# A nanobody against hydroxymyristoyl-ACP dehydratase

The starting design is a nanobody that meets a Bacteroidota hydroxymyristoyl-ACP dehydratase with all three CDR loops and part of its framework. Nothing here rests on binding measurements: the structures and outcomes are all computed.

Target: MGIFEKALISGDELLEYIPQRCPFVMVDSYYGKRELSSFTGLTVRDGNVLTDGNLFSESGLIEHMAQSAAVSAGVDFIARGSSVPKGFIGAVSKMKIRMLPEVGKKLNTTITEIQKFQGISLVSAKVECEDQIVAECELKIFLQENE

Starting nanobody: QVQLVESGGGLVQAGGSLRLSCAVSGRTGSITAMGWFRQAPGKEREFVAGINWRRGKTYVADSAKGRFTISRDNAKNSVYLQMDSLKPEDTALYYCAANSIAYDPDEDTYSPGLYWGQGTQVTVSS

Here is the predicted structure of the unmutated complex.
Amino acid sequence: MGIFEKALISGDELLEYIPQRCPFVMVDSYYGKRELSSFTGLTVRDGNVLTDGNLFSESGLIEHMAQSAAVSAGVDFIARGSSVPKGFIGAVSKMKIRMLPEVGKKLNTTITEIQKFQGISLVSAKVECEDQIVAECELKIFLQENE
Amino acid sequence: QVQLVESGGGLVQAGGSLRLSCAVSGRTGSITAMGWFRQAPGKEREFVAGINWRRGKTYVADSAKGRFTISRDNAKNSVYLQMDSLKPEDTALYYCAANSIAYDPDEDTYSPGLYWGQGTQVTVSS
């Protein structure tokens, strides 16, 4: 019954919301939204280009949080009957990385809207692995409307 | 900002070899990974080979395994794709791509970016 148990969007469907393509894709699941929070995931794989030895790298975690925010924003627009804007991450701030997850582990990520103003969305991200927080940050998402 | 310029494409007979180059300029210190992708007419862009920038570990798509090798030359800020035993199905426009995370110490912020070159054509005749 947990929010992170059944993905609503996964695999190739996620590619509609981000410009990245394998192996640069650092999010593989979207589990939905409850109030102001959206939920995403990633299973860390040895074939992931930002895995460093047996560990998912700091760069991997930053990309995961950024891509998770982009997916969450894009899905939110479709849910309101709007087209998916050309969104992009302008800045990642207040980064805290507590540990690097091992290959094979599943990341459960919560993206929470803090503030929205004139096409700029400020969100927080929290990444958990085995019920421990591994990374947190805040992100500014600049949304550019499609033509 | 990272800029990528591919070169080395051309026409080659099946069984032949080519070496593609990707010249990298701009904020090269922010690069986290690079890769080669290709796109044949009427098909989606597909992964060919990639390299982790920090450790240099390489990744090659199944369709190219054993035939293609990705490498880098840090002194020349360049990434290469050595393509051997070429087949007509390798015909495509080949793109270099870079994943980047730039750090601003004054703002204590990170800026992710994904950059693509304009592509270099590889044509393999039978």
């Amino acid at each position: 019954m947990g929010i992170f148990e059944k993905a609503l969007i996964s695999g190739d469907e996620l590619l509609e919301y981000i410009p990245q393509r394998c192996p640069f894709v650092m999010v593989d699941s979207y589990y939905g939204k409850r109030e102001l929070s959206s939920f995403t995931g990633l299973t860390v794989r040895d074939g992931n280009v930002l895995t460093d030895g047996n560990l998912f790298s700091e760069s991997g975690l930053i990309e995961h949080m950024a891509q998770s925010a982009a997916v969450s924003a894009g899905v939110d627009f479709i849910a309101r009957g709007s087209s998916v804007p050309k969104g992009f991450i302008g800045a990642v701030s207040k980064m805290k990385i507590r540990m690097l997850p091992e290959v094979g582990k599943k990341l459960n990520t919560t993206i929470t809207e803090i503030q929205k103003f004139q096409g700029i969305s400020l969100v927080s991200a929290k990444v958990e692995c085995e019920d421990q927080i591994v990374a947190e940050c805040e992100l500014k998402i600049f949304l550019q409307e499609n033509e | 900002q990272v800029q990528l310029v591919e070169s080395g494409g051309g026409l080659v007979q099946a069984g032949g070899s080519l070496r593609l180059s990707c010249a990298v300029s701009g904020r090269t210190g922010s690069i986290t990974a690079m890769g080669w992708f290709r796109q044949a007419p009427g098909k989606e862009r597909e992964f060919v080979a990639g390299i982790n920038w920090r450790r240099g570990k390489t990744y090659v798509a199944d369709s190219a395994k054993g035939r293609f090798t990705i490498s880098r030359d840090n002194a020349k800020n360049s990434v290469y794709l050595q393509m051997d035993s070429l087949k007509p199905e390798d015909t495509a426009l080949y793109y270099c791509a870079a994943n980047s995370i730039a750090y601003d110490p004054d703002e204590d912020t990170y800026s992710p970016g994904l950059y693509w070159g304009q592509g270099t054509q590889v044509t393999v005749s039978s």

Numbering runs sequentially along each chain. CDR2 lies along the target loop around Val49 and Asp52, while CDR3 spans the helix bearing Ile62 and the strand bearing Val92. CDR1, CDR3 and the framework gather around the target's Phe24. Each round tests a mutation in the incumbent, the best nanobody so far.

## CDR2 and the Val49 loop

Is Tyr59Arg predicted to make a better binder? No, it is about the same, and the start remains the incumbent. In CDR2, Tyr59 rests on the target's Gly47, Asn48 and Val49 and hydrogen-bonds to the Asn48 backbone. Arginine only grazes Gly47, and the binder's Arg55 stops packing against target Asp52. The contacts don't explain why these losses cost so little.

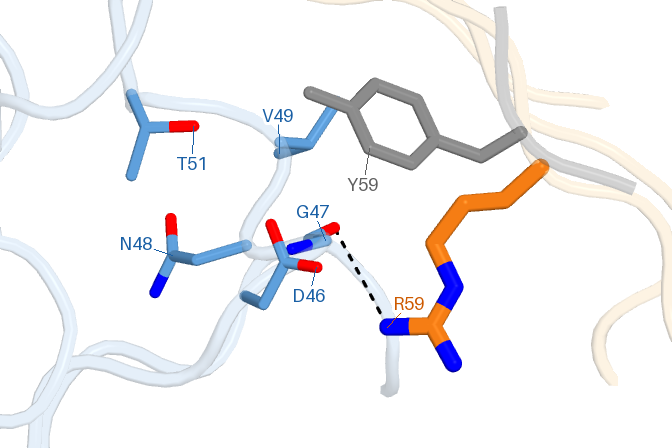
Tyr59Arg beside target residues 46–49 and Thr51, with the old side chain gray, the new one orange and the target blue. Throughout, dashed lines are the polar contacts of just the one model drawn; the text counts only contacts that most of the models share.

## CDR3 across the strand, helix and loop

What does Ser111Lys do to the modelled interaction? Nothing notable, so serine stays. Its hydrogen bond to the target's Gly90 backbone gives way to a lysine that just brushes Gly90 and Ala91, suggesting that the bond contributes little.

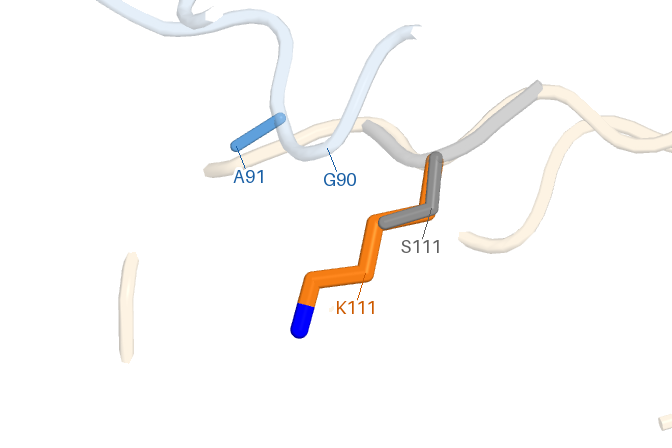
Ser111Lys with the target's Gly90 and Ala91.

After Ile101Val, is the binder predicted to attach better? No, about as before, and isoleucine is kept. The shorter valine still touches Ile62 and Glu63 on the target helix but lets go of Ser59. Elsewhere, the binder's Asn52 gains a hydrogen bond to the target's Thr51 backbone.

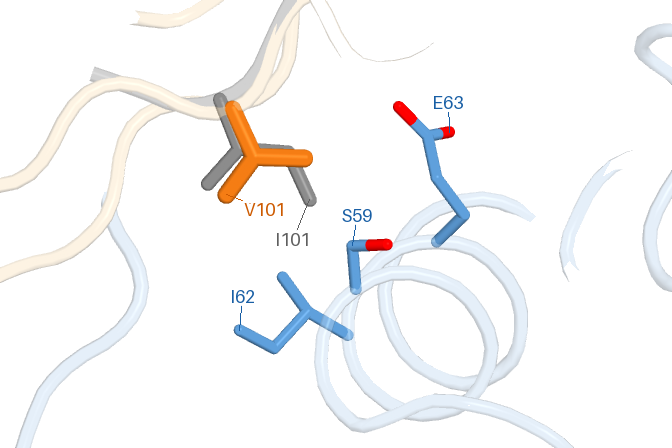
Ile101Val with the target's Ser59, Ile62 and Glu63.

With Leu114Ile, should we expect an improvement? No, expect no meaningful change; leucine stays. Branching closer to the backbone preserves contact with the target's Gln20 and Phe24 but gives up Pro19, and the binder's Asn99 comes off Phe24. Either hydrophobic shape seems acceptable.

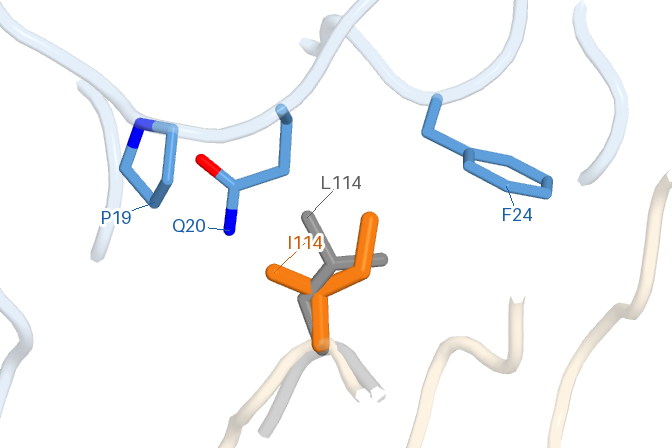
Leu114Ile with the target's Pro19, Gln20 and Phe24.

## CDR2 and CDR1 around Val49

How does Asn52Ile affect predicted binding strength? It falls sharply, and the mutation is dropped. The binder's Asn52 hydrogen-bonds to the backbone of target Val49, whereas isoleucine can only lean against that residue, probably leaving a backbone group without a partner. The binder's Ala33 also loses Val49, and Leu114 loses target Phe24.

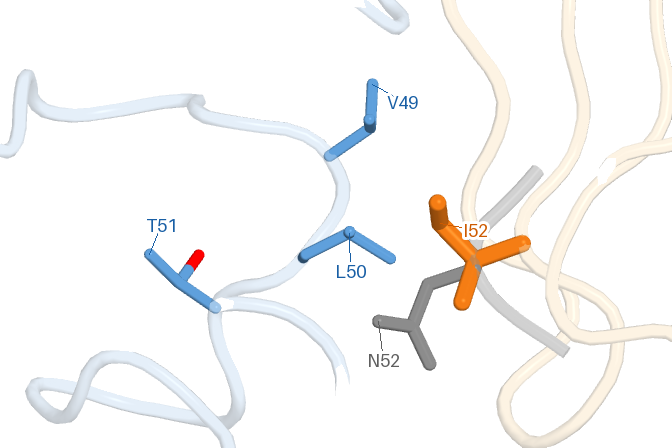
Asn52Ile with the target's Val49, Leu50 and Thr51.

Does Ala33Val make a better binder in the model? Yes, and it becomes the incumbent. In CDR1, alanine touches the target's Phe24 and Val49; valine keeps both and reaches Leu50. Its extra methyl groups likely fill spare room in this hydrophobic patch.

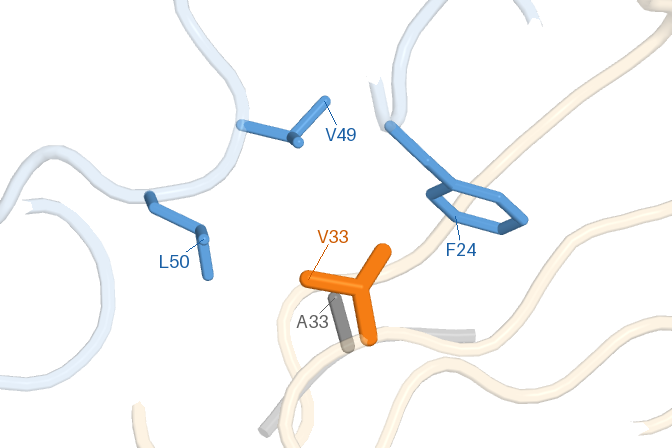
Ala33Val with the target's Phe24, Val49 and Leu50.

What does Ile31Val do to the predicted interaction? It holds much as it was, and the incumbent stands. Although this position also belongs to CDR1, neither side chain makes lasting contact with the target.

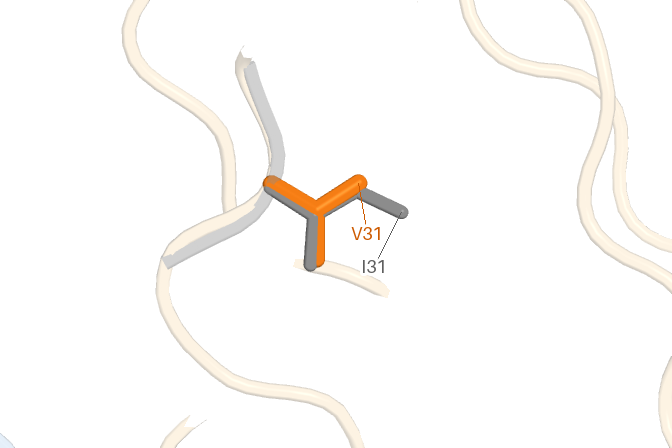
Ile31Val, with no target residue near enough to draw.

## The CDR3 turn and the CDR2 flank

After Pro112Lys, does the modelled binder attach better? No, far less well, so proline stays. Pro112 in CDR3 sits against the target's Val92. With lysine, the prediction settles on no reliable pose, so its contacts are unknown. Proline's rigid ring may shape the loop in a way that a flexible, charged residue cannot.

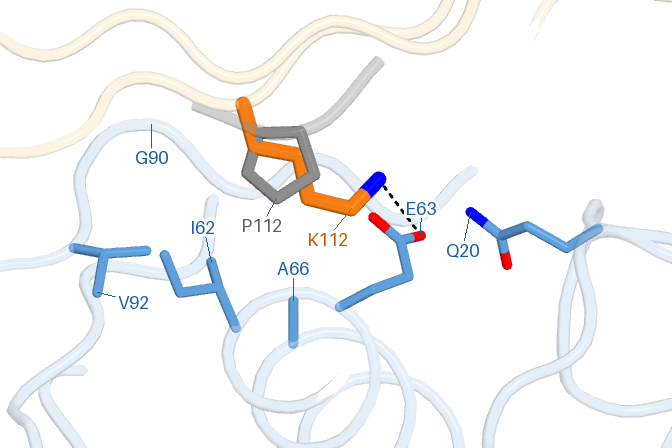
Pro112Lys with the target's Gln20, Ile62, Glu63, Ala66, Gly90 and Val92.

If we introduce Tyr59Gly, should we expect a gain? No, expect a decline; tyrosine is retained. In this incumbent the ring covers the target's Gly47 and Val49, while glycine makes no steady contact. The binder's Phe37 and Phe47 pick up target Arg21 and Cys22, respectively, and Lys57 bonds to the target's Asp46 backbone, apparently without making up the loss.

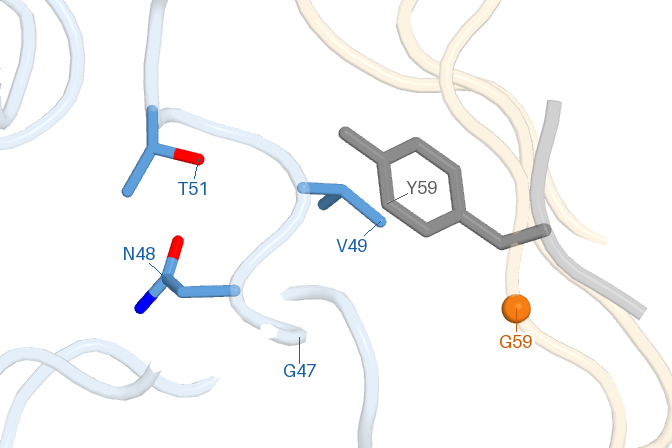
Tyr59Gly with the target's Gly47, Asn48, Val49 and Thr51.

What is the impact of Tyr110Leu on computed binding strength? It drops steeply, and the incumbent is unchanged. Leucine preserves CDR3's backbone-to-backbone hydrogen bond with target Val92 and still touches Ile62, but loses tyrosine's contact with Met95. The ring's breadth and reach seem to matter beyond the backbone pairing.

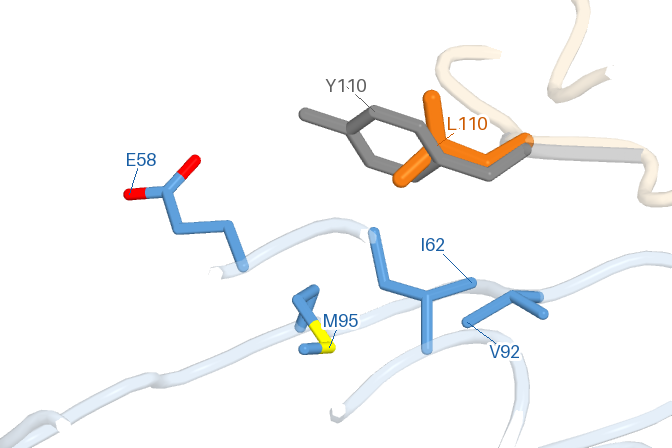
Tyr110Leu with the target's Glu58, Ile62, Val92 and Met95.

## CDR2 beside Thr51 and Asp52

Is Arg55Asn predicted to make a better binder? Yes, and it joins Val33 in the new incumbent. Arginine packs against the target's Asp52 and forms a salt bridge with it. Asparagine instead hydrogen-bonds to Asp52 and to the target's Thr51 backbone. A short amide may suit this loop because it has less flexibility to give up on binding.

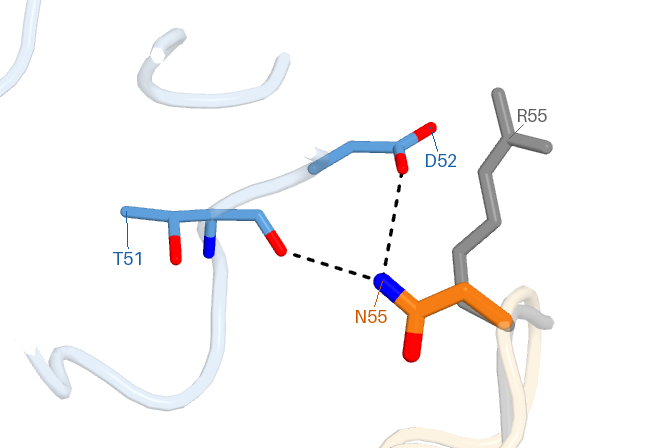
Arg55Asn with the target's Thr51 and Asp52.

What does Asn52Tyr do to the modelled interaction? It loosens it greatly, so asparagine stays. The ring lies against the target's Val49 and Leu50, and the binder's Phe47 gains target Cys22. However, the hydrogen bond to the Val49 backbone disappears, as does the one from the binder's Asn55 to target Thr51. As with isoleucine, packing appears a poor substitute for that polar link.

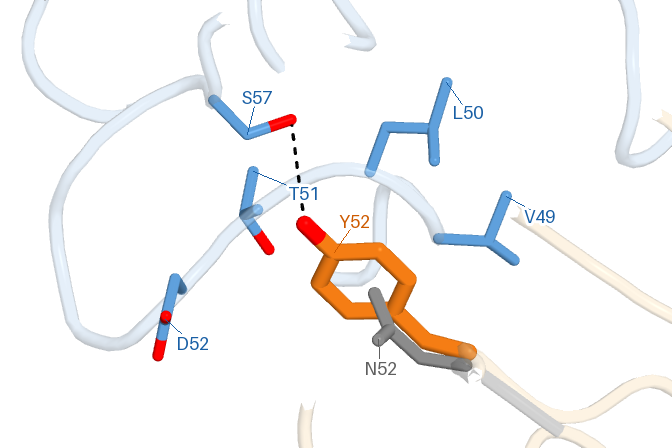
Asn52Tyr with target residues 49–52 and Ser57.

## The target helix and neighboring loops

After Ile101Phe, is the binder predicted to attach better? No, much less well, and the mutation is discarded. Isoleucine now touches the target's Ser59 and Ile62, while phenylalanine touches Ile62 and Glu63. That shift alone doesn't explain the drop, since valine makes the same contacts harmlessly. The ring may simply be too bulky.

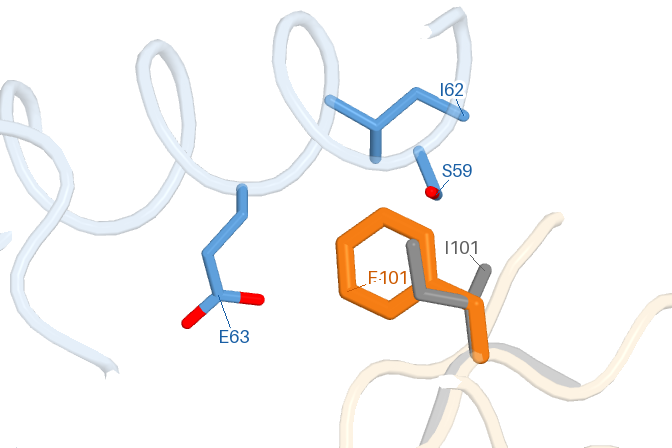
Ile101Phe with the target's Ser59, Ile62 and Glu63.

With Tyr59Ser, should we expect an improvement? No, expect a decline, so tyrosine stays. Serine hardly reaches the target's Gly47 and Val49, where the ring rests, though the binder's Lys57 gains hydrogen bonds to target Thr51 and the Asp46 and Asn48 backbones. With glycine also worse and arginine tolerated in the starting design, side-chain size may count for more than aromatic character.

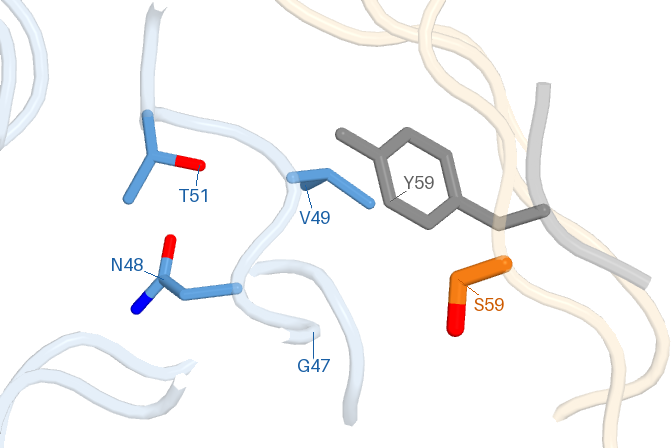
Tyr59Ser with the target's Gly47, Asn48, Val49 and Thr51.

## CDR3 between Phe24 and Glu63

How does Asn99Leu affect predicted binding strength? It rises, and this design takes over as incumbent. Asparagine touches the target's Phe24 and hydrogen-bonds to Glu63; leucine gives up the bond and packs against both. The binder's Thr32 and Pro112 also settle onto target Ser59 and Ala66, respectively, and Tyr59 regains its bond to the target's Asn48 backbone. A nonpolar residue of similar size probably suits Phe24's ring better.

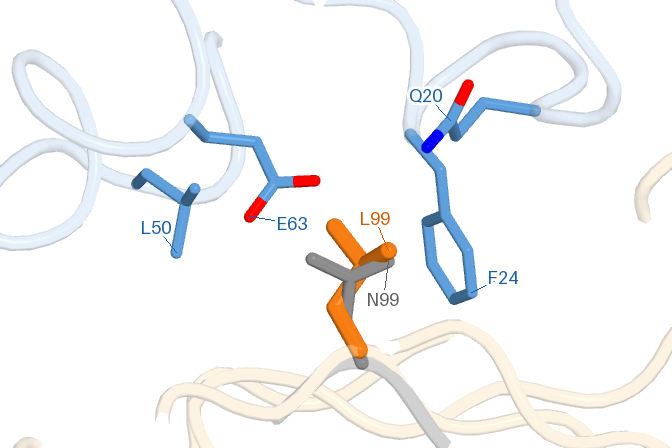
Asn99Leu with the target's Gln20, Phe24, Leu50 and Glu63.

Does Leu99Phe make a better binder in the model? No, a far worse one, and leucine is kept. Phenylalanine still touches the target's Phe24 but loses Glu63. The binder's Pro112 leaves target Ala66, and Leu114 leaves target Gln20 and Phe24, as though the larger ring pushes CDR3 out of place.

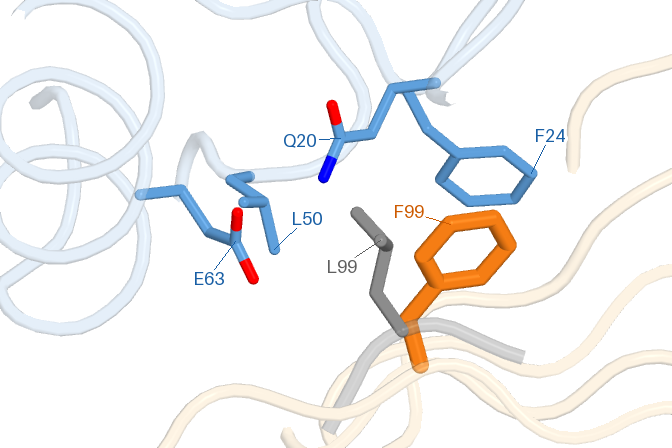
Leu99Phe with the target's Gln20, Phe24, Leu50 and Glu63.

## The whole interface

The best design carries Ala33Val + Arg55Asn + Asn99Leu. It is predicted to bind far better than the start, and its modelled interface is a confident one.

Final nanobody: QVQLVESGGGLVQAGGSLRLSCAVSGRTGSITVMGWFRQAPGKEREFVAGINWRNGKTYVADSAKGRFTISRDNAKNSVYLQMDSLKPEDTALYYCAALSIAYDPDEDTYSPGLYWGQGTQVTVSS

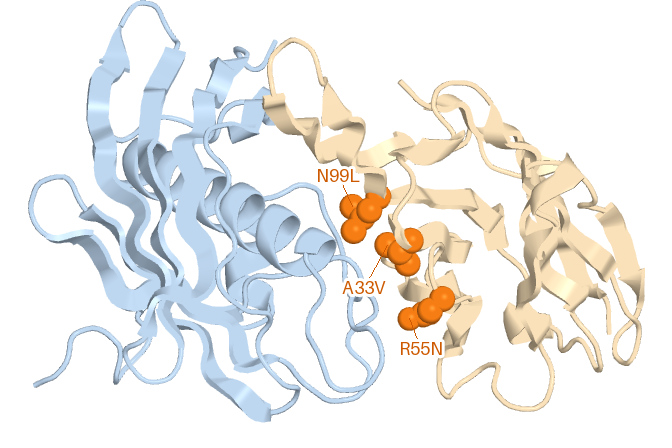
The final complex, with the target pale blue, the binder pale orange and the changed side chains as orange spheres.

Around the target's Phe24, the predictions favor medium-sized hydrophobic side chains: valine at binder position 33, leucine at 99, and leucine or isoleucine at 114, alongside framework Phe37. Against the target helix, they favor isoleucine or valine at binder position 101. Beside target Val92, they favor keeping the binder's Tyr110 and Pro112.

Along the target loop from Gly47 to Asp52, they favor asparagines at binder positions 52 and 55, which hydrogen-bond to its backbone, and a large side chain such as tyrosine at 59. Binder positions 31 and 111 tolerate the substitutions tried.

The predictions argue against phenylalanine at binder positions 99 and 101, isoleucine or tyrosine at 52, very small residues at 59, leucine at 110 and lysine at 112.